# Reading a minibinder's interface with a bAvd-like protein

The target is a bAvd-like domain-containing protein from Prevotellaceae, possibly one domain of a longer chain.

Target sequence: MAAKIASKTRVYRDMKKFLNEVIYIIKDFPKDQRYVVGDRIERTAIDSLHIIARVYMGKDLKTRIADMVELQSNFELLNTLIEIAGEHQWIKGRGKLANLLLLMDSVGRQSTAWKGSLVEALKRSEGERSQC

Starting 93-residue minibinder: QRRRLTRSQRRRLLVAFLRLLQRLGKGSDDDDFDFADFLDFLDQIDPAQAQAITNAINSALQKGSDGSVEDAVAEIMKILDPSLRKQFMRFVQ

Predicted starting complex, target first:
């Protein structure tokens, strides 16, 4: 298996690490906010893990690219909700907040590169058909 | 607008600063860090300054020496509008 496939496994690992950190940090949210904002962060992180696995196992390039767009939308929401939680001081400490945002940056950059490779693969397959 | 960062510019600047602060802070998780105040500070930086600051930080972190990190702090002080320098120093202390 090529090194590029291993790096895609890295995005799943980093997303799982993000979820593990979130589960721990949500316990410090005000009780009412755990059920609204905390729950949404946790659900969106879990949905993101599911999408990553689906794209990794998928065969159809168009479907995988569409799933990557959905994944990037989830990352935008997660970034926003984490910033909101930080602004309200629900996430205490610079290190904890930085950890979460840096993990989101890591998965975001990896997903952009991964989507880019899928787009290039689709262009090649369409170009080859046009030559025929 | 020119005076406001795009969402992408703001995120890149935020990430760069967080990485710099981690290198300077050496794992201090108990700091009284006002994230809302930090975001307000970042939002006052114009796009040209933001790009220069992001580049300076990323270059220093790539080099990896303590001296290059301290040089980045000095470089940021030169780039920032004078009115923002006190706020910046509060975060890197």

The target's site spans a helix bearing E83 and E87, a loop around G93, and a helix running from R94 past A98, L101 and L102 to D105 and R109. All structures and binding effects here come from evaluating computer-generated interfaces, not from measurement.

Replacements are always in the binder, and the residues they contact are the target's. Each trial is compared with the baseline, the best design so far.

## The helices facing E83 and E87

Trial 1. Binder L14 grazes E83 and L101, and L39 rests against E87. What do L14F and L39H do?

Result: Predicted affinity decreases sharply, and no reliable pose emerges. Either ring might fit poorly, but their effects cannot be separated.

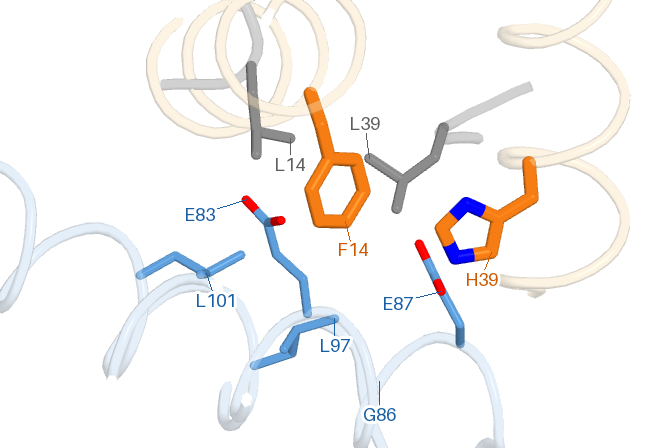
L14F and L39H near target E83, E87 and L101, with old side chains gray, new ones orange and target residues blue. Throughout, dashed lines are the polar contacts of just the one model drawn; some don't hold up in repeat predictions, and the text doesn't count them.

Trial 2. Binder R7 pairs with E76, F33 touches R94, and F35 covers E83, G86, E87, L97 and L101. How do R7Q, F33I and F35L fare?

Result: There is a large decrease in predicted affinity, with no trustworthy pose. Removing a charge and both aromatic rings at once may cost too much.

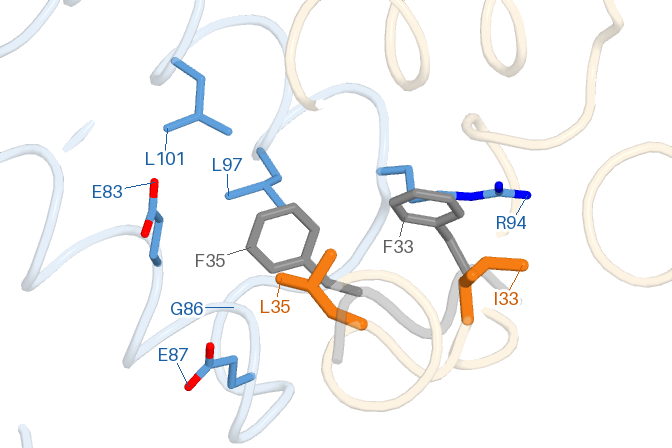
F35L and F33I beside target E87, R94 and L97.

Trial 3. With the same binder R7 bridging to E76 and L39 against E87, what follows from R7K and L39Y?

Result: Predicted affinity decreases. K7 keeps the salt bridge and Y39 lies against E83 and E87, but F35 loses both glutamates and L101. The neighboring rings may compete for space.

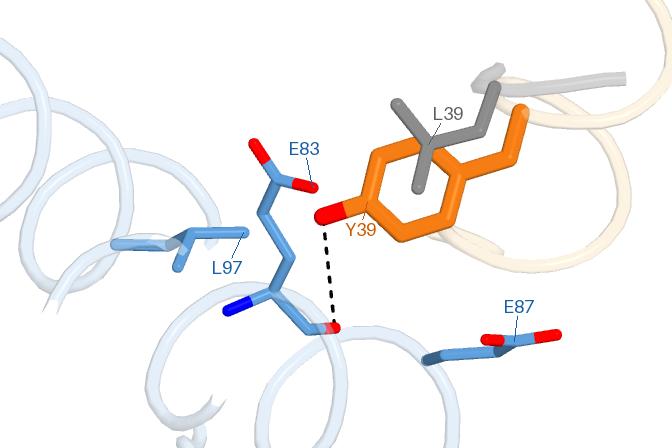
L39Y with target E83, E87 and L97.

Trial 4. Binder D31 brushes G93 and R94, F35 spreads from E83 to L101, and L39 meets E87. What about D31K, F35L and L39Y?

Result: Predicted affinity increases, and all three enter the baseline. K31 forms a backbone-to-backbone hydrogen bond with R94, L35 covers E83, G86 and E87, and Y39 hydrogen-bonds to E83. The smaller leucine may let tyrosine settle, though no replacement is tested alone.

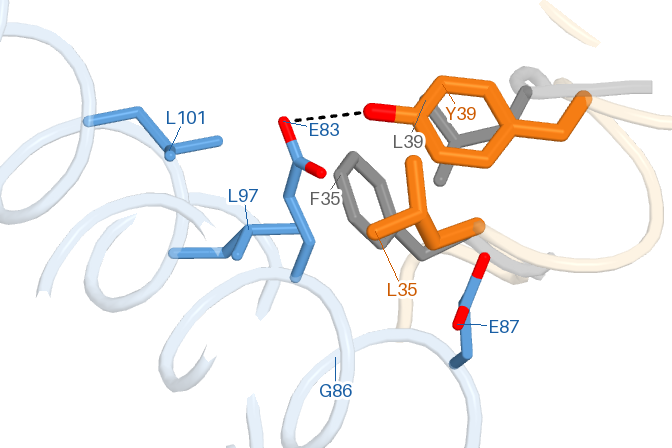
F35L and L39Y facing target E83, G86 and E87.

## Helix 1 and its surroundings

Trial 5. Binder V15 sits against D105, F33 contacts R94 and L97, and T54 has no steady partner. Do V15Q, F33L and T54V help or hurt?

Result: Predicted affinity decreases steeply. Without a dependable pose, contacts cannot explain why.

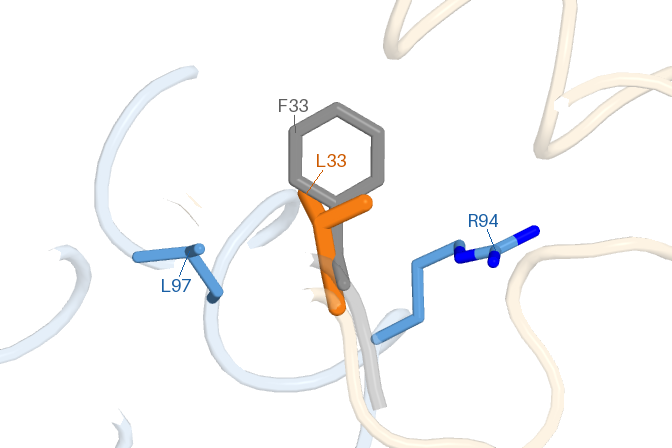
F33L beside target R94 and L97.

Trial 6. Binder Q22 skims A98, N99 and L102, K26 has a backbone hydrogen bond with R94, and Y39 bonds to E83. What happens with Q22K, K26R and Y39H?

Result: The replacements decrease predicted affinity. K22 only grazes N99, R26 has no lasting contact, and H39 bonds to E87 instead. Histidine may be too short to take over tyrosine's link to E83.

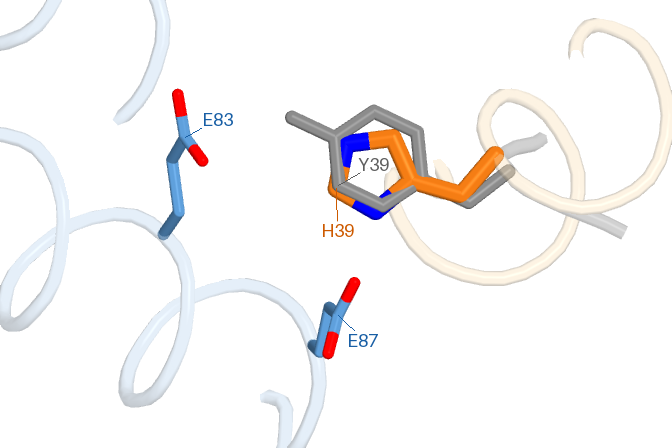
Y39H with target E83 and E87.

Trial 7. Binder V15 still meets D105, and Q22 lightly touches A98, N99 and L102. How does V15Q fare with Q22V?

Result: Predicted affinity increases, and both are carried forward. Q15 reaches L102 as well as D105, V22 brushes A98, and R7 gains a salt bridge with E83. A longer polar side chain plausibly suits the edge by D105, although V15Q also featured in trial 5's loss.

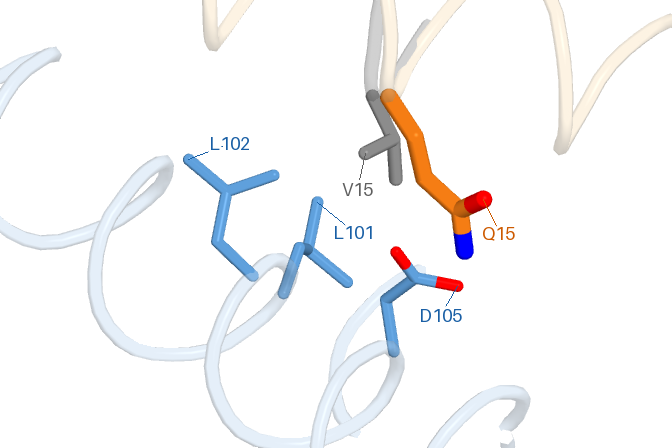
V15Q facing target L101, L102 and D105.

## The binder's loop and the face beside R94

Trial 8. Binder R10 has no steady contact, D29 forms a salt bridge with R94, and D34 touches Q89. What do R10K, D29S and D34H bring?

Result: A large decrease in predicted affinity accompanies a shifted pose. H34 hydrogen-bonds to Q89, but S29 merely brushes G93, and R7 and R11 each lose a salt bridge. Removing an acid beside R94 may contribute.

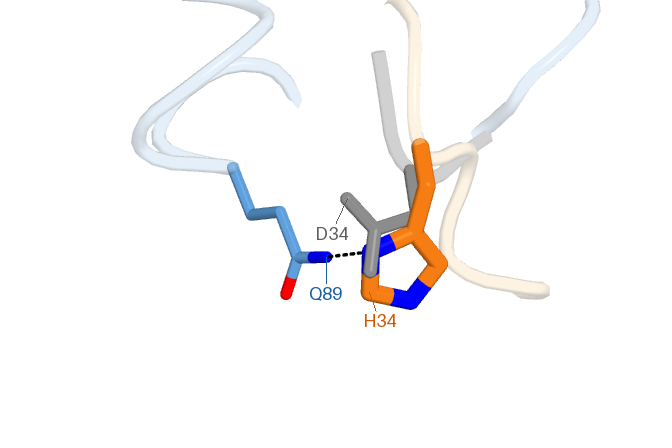
D34H next to target Q89.

Trial 9. Binder D32 hydrogen-bonds to the G93 backbone, while I45 has no regular partner. What is the effect of D32N and I45V?

Result: Predicted affinity decreases greatly. N32 rests on K92 without the G93 bond, and R7 loses T80 and E83. These losses may matter, but which replacement causes them is unclear.

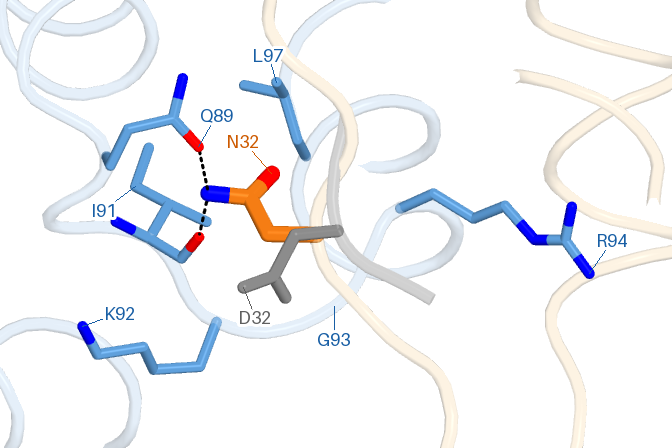
D32N among target K92, G93 and R94.

Trial 10. Binder L18 nestles against A98 and L101, D29 pairs with R94, and A36 touches E87. How do L18F, D29Q and A36T compare?

Result: Predicted affinity decreases sharply, leaving no credible pose. Phenylalanine may overfill the hydrophobic patch, and glutamine cannot replace the acid's charge.

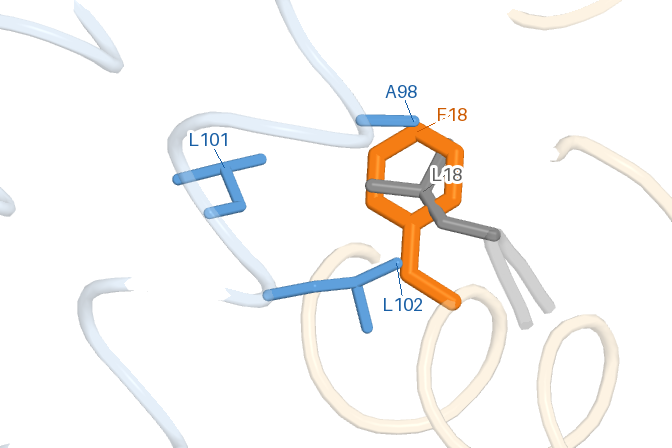
L18F against target A98, L101 and L102.

Trial 11. Binder R19 touches L102 and pairs with D105 near R109, G27 grazes G95, and D29 pairs with R94. What comes of R19K, G27S and D29W?

Result: The decrease in predicted affinity is large. K19 keeps D105 but loses L102, S27 brushes R94, and W29 moves onto A98. Every D29 replacement on this baseline accompanies a loss, suggesting that its salt bridge matters here.

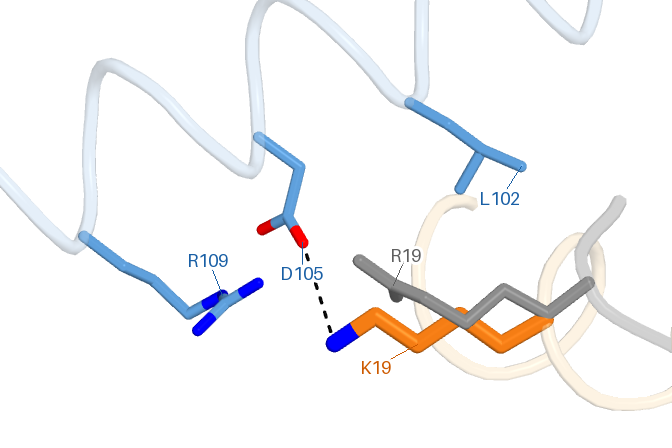
R19K with target L102, D105 and R109.

Trial 12. Binder K26 has a backbone bond with R94 but brings like charges together, D32 bonds to G93, and F33 covers R94 and L97. What do K26E, D32N and F33L do?

Result: Predicted affinity increases, and all three join the baseline. In a shifted pose, E26 has no steady contact, N32 touches K92 and keeps the G93 bond, and L33 holds R94 and L97. Q15 now hydrogen-bonds to D105, and V22 settles on A98. Relieving repulsion near R94 may help. D32N and F33L each appeared in an earlier loss, so context seems important.

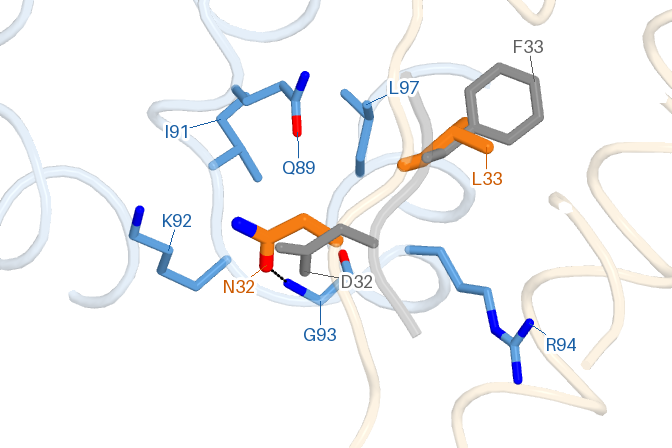
D32N and F33L beside target K92, G93, R94 and L97.

Trial 13. Binder D30 pairs with R94 and bonds to the R94 and G95 backbone. K31 also bonds to R94's backbone, and L35 covers E83, G86 and L97. What about D30Y, K31E and L35T?

Result: Predicted affinity decreases heavily, with no convincing pose. Disturbing the loop's bonds while shrinking a hydrophobic contact may be too much together.

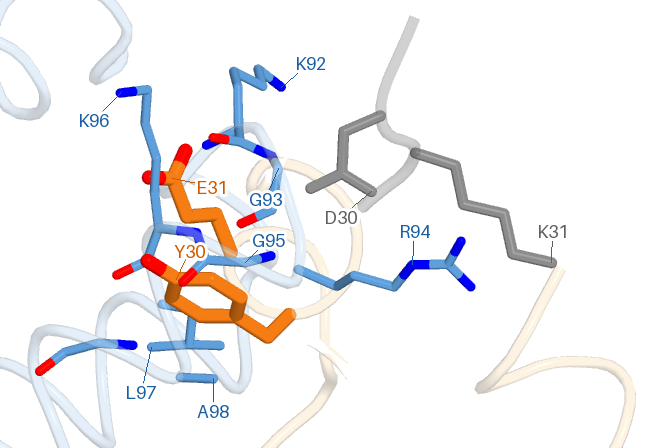
D30Y and K31E laid onto the baseline pose, near target G93, R94 and G95.

Trial 14. Binder K31 lies along R94, and Y39 hydrogen-bonds to E83. How do K31L and Y39F fare?

Result: The pair greatly decreases predicted affinity and shifts the pose. L31 bonds to G95's backbone and touches A98, while F39 rests on E83 and E87 with no hydroxyl to donate a bond. Both original attachments may help position the binder.

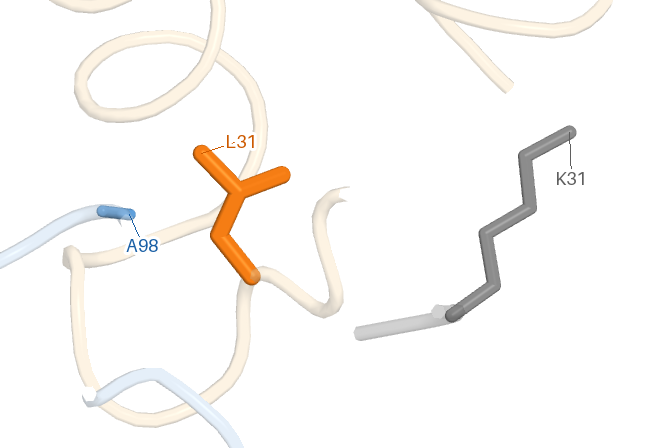
K31L near target A98, with the old binder laid onto the new pose.

Trial 15. Binder V22 sits on A98 and N99, and K31 on R94. What follows from V22S and K31Y?

Result: Predicted affinity decreases. Y31 preserves the backbone bond and packing with R94, while S22 hydrogen-bonds to N99. That polar link may not repay the lost packing on A98.

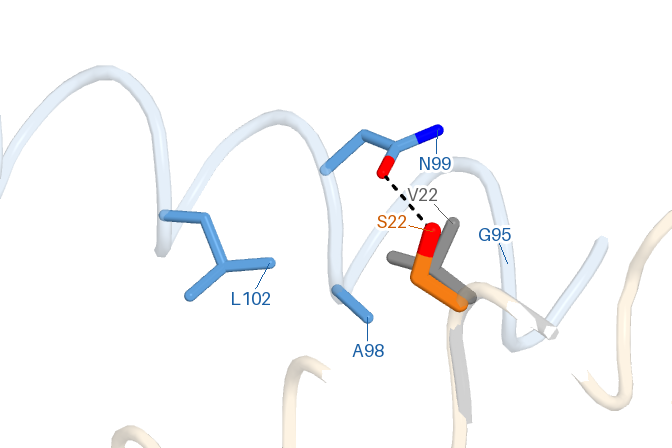
V22S facing target A98 and N99.

Trial 16. Binder V22 covers A98 and N99, and L33 covers R94 and L97. What happens with V22E and L33N?

Result: Predicted affinity decreases steeply, and no pose is reliable. Polar groups probably suit the nonpolar A98 and L97 poorly.

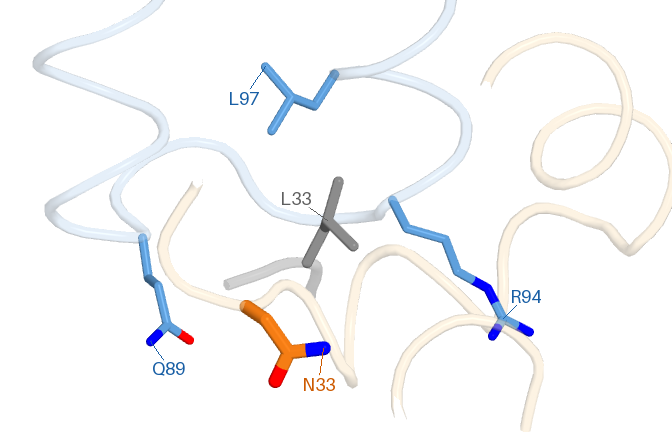
L33N laid onto the baseline pose, beside target R94 and L97.

Trial 17. Binder L18 contacts A98, L101 and L102, D30 grips the G93 to G95 stretch, and F91 has a backbone bond with R94. What do L18S, D30T and F91N change?

Result: A large decrease in predicted affinity follows. S18 loses L101, T30 has no steady partner, and N91 only grazes R94. Serine probably underfills the hydrophobic patch, though the other losses may contribute.

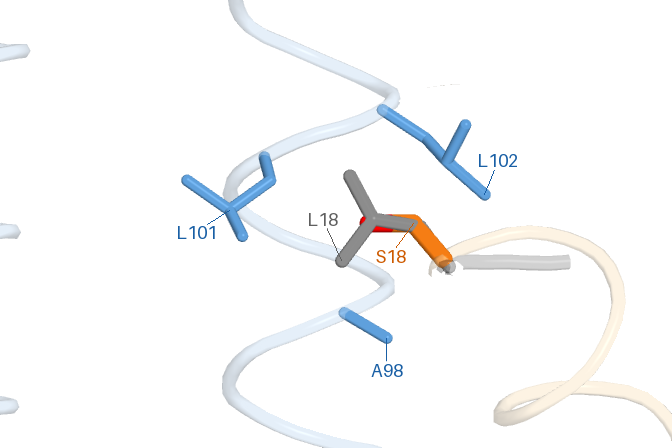
L18S against target A98, L101 and L102.

Trial 18. Binder L24, K31 and L33 all touch R94, and L33 also reaches L97. How do L24M, K31H and L33F compare?

Result: Predicted affinity decreases. The packing survives, but H31 lacks the backbone bond to R94 and N32 loses K92, suggesting a less well-seated loop.

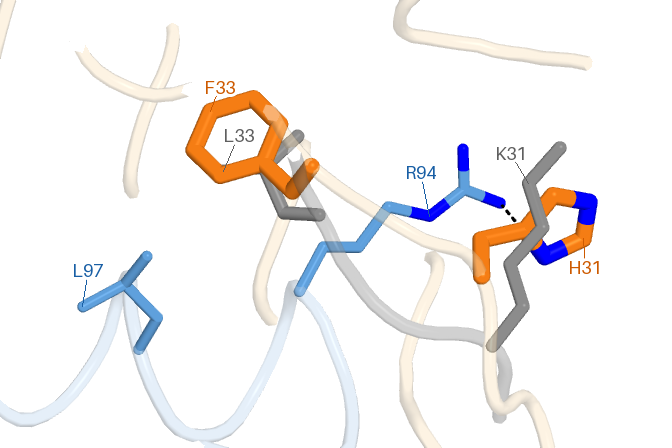
L33F and K31H with target R94 and L97.

Trial 19. Binder Q15 bonds to D105, D30 grips R94 and its neighbors, and A36 has no steady contact. What is the effect of Q15M, D30K and A36L?

Result: Predicted affinity is essentially unchanged, so the baseline stays. K30 barely reaches G93, but D29 takes over the salt bridge with R94, M15 lies on L102 and D105, and L36 meets E87. These gains may offset the lost bonds.

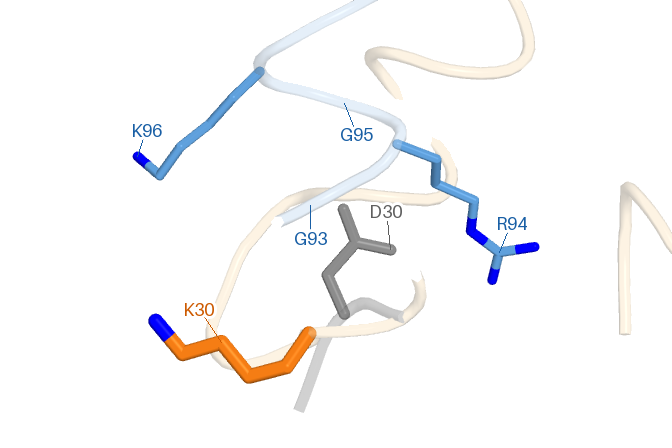
D30K near target G93, R94 and G95.

## The whole interface

The best design comes from trial 12, with a confidently modelled interface and far higher predicted affinity than the start. It carries V15Q, Q22V, K26E, D31K, D32N, F33L, F35L and L39Y.

Final sequence: QRRRLTRSQRRRLLQAFLRLLVRLGEGSDDKNLDLADFYDFLDQIDPAQAQAITNAINSALQKGSDGSVEDAVAEIMKILDPSLRKQFMRFVQ

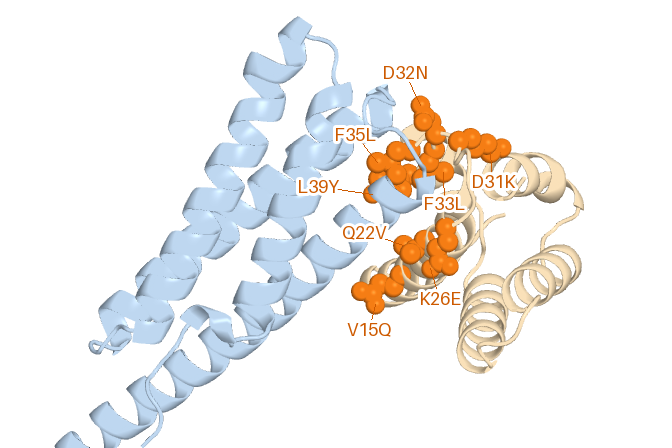
The final complex, with the target pale blue, the binder pale orange and side chains that differ from the start as orange spheres.

Because replacements came in groups, preferences at single positions remain inferences. The predictions favor moderately sized nonpolar side chains on the target's hydrophobic face: binder L18 against A98, L101 and L102, V22 against A98, and L33 and L35 around L97. At the acidic edges, they favor binder Y39 bonding to E83, with R11 and Q15 meeting D105, although methionine appears tolerable at 15.

Target R94 is the hub, and the favored binder loop offers it an acid at 29 or 30 and a backbone bond from K31, while N32 bonds to G93. The predictions argue against much larger or smaller side chains at binder position 18, polar ones at 22 or 33, replacing K31, giving up Y39's hydroxyl, and leaving R94 without an acidic partner.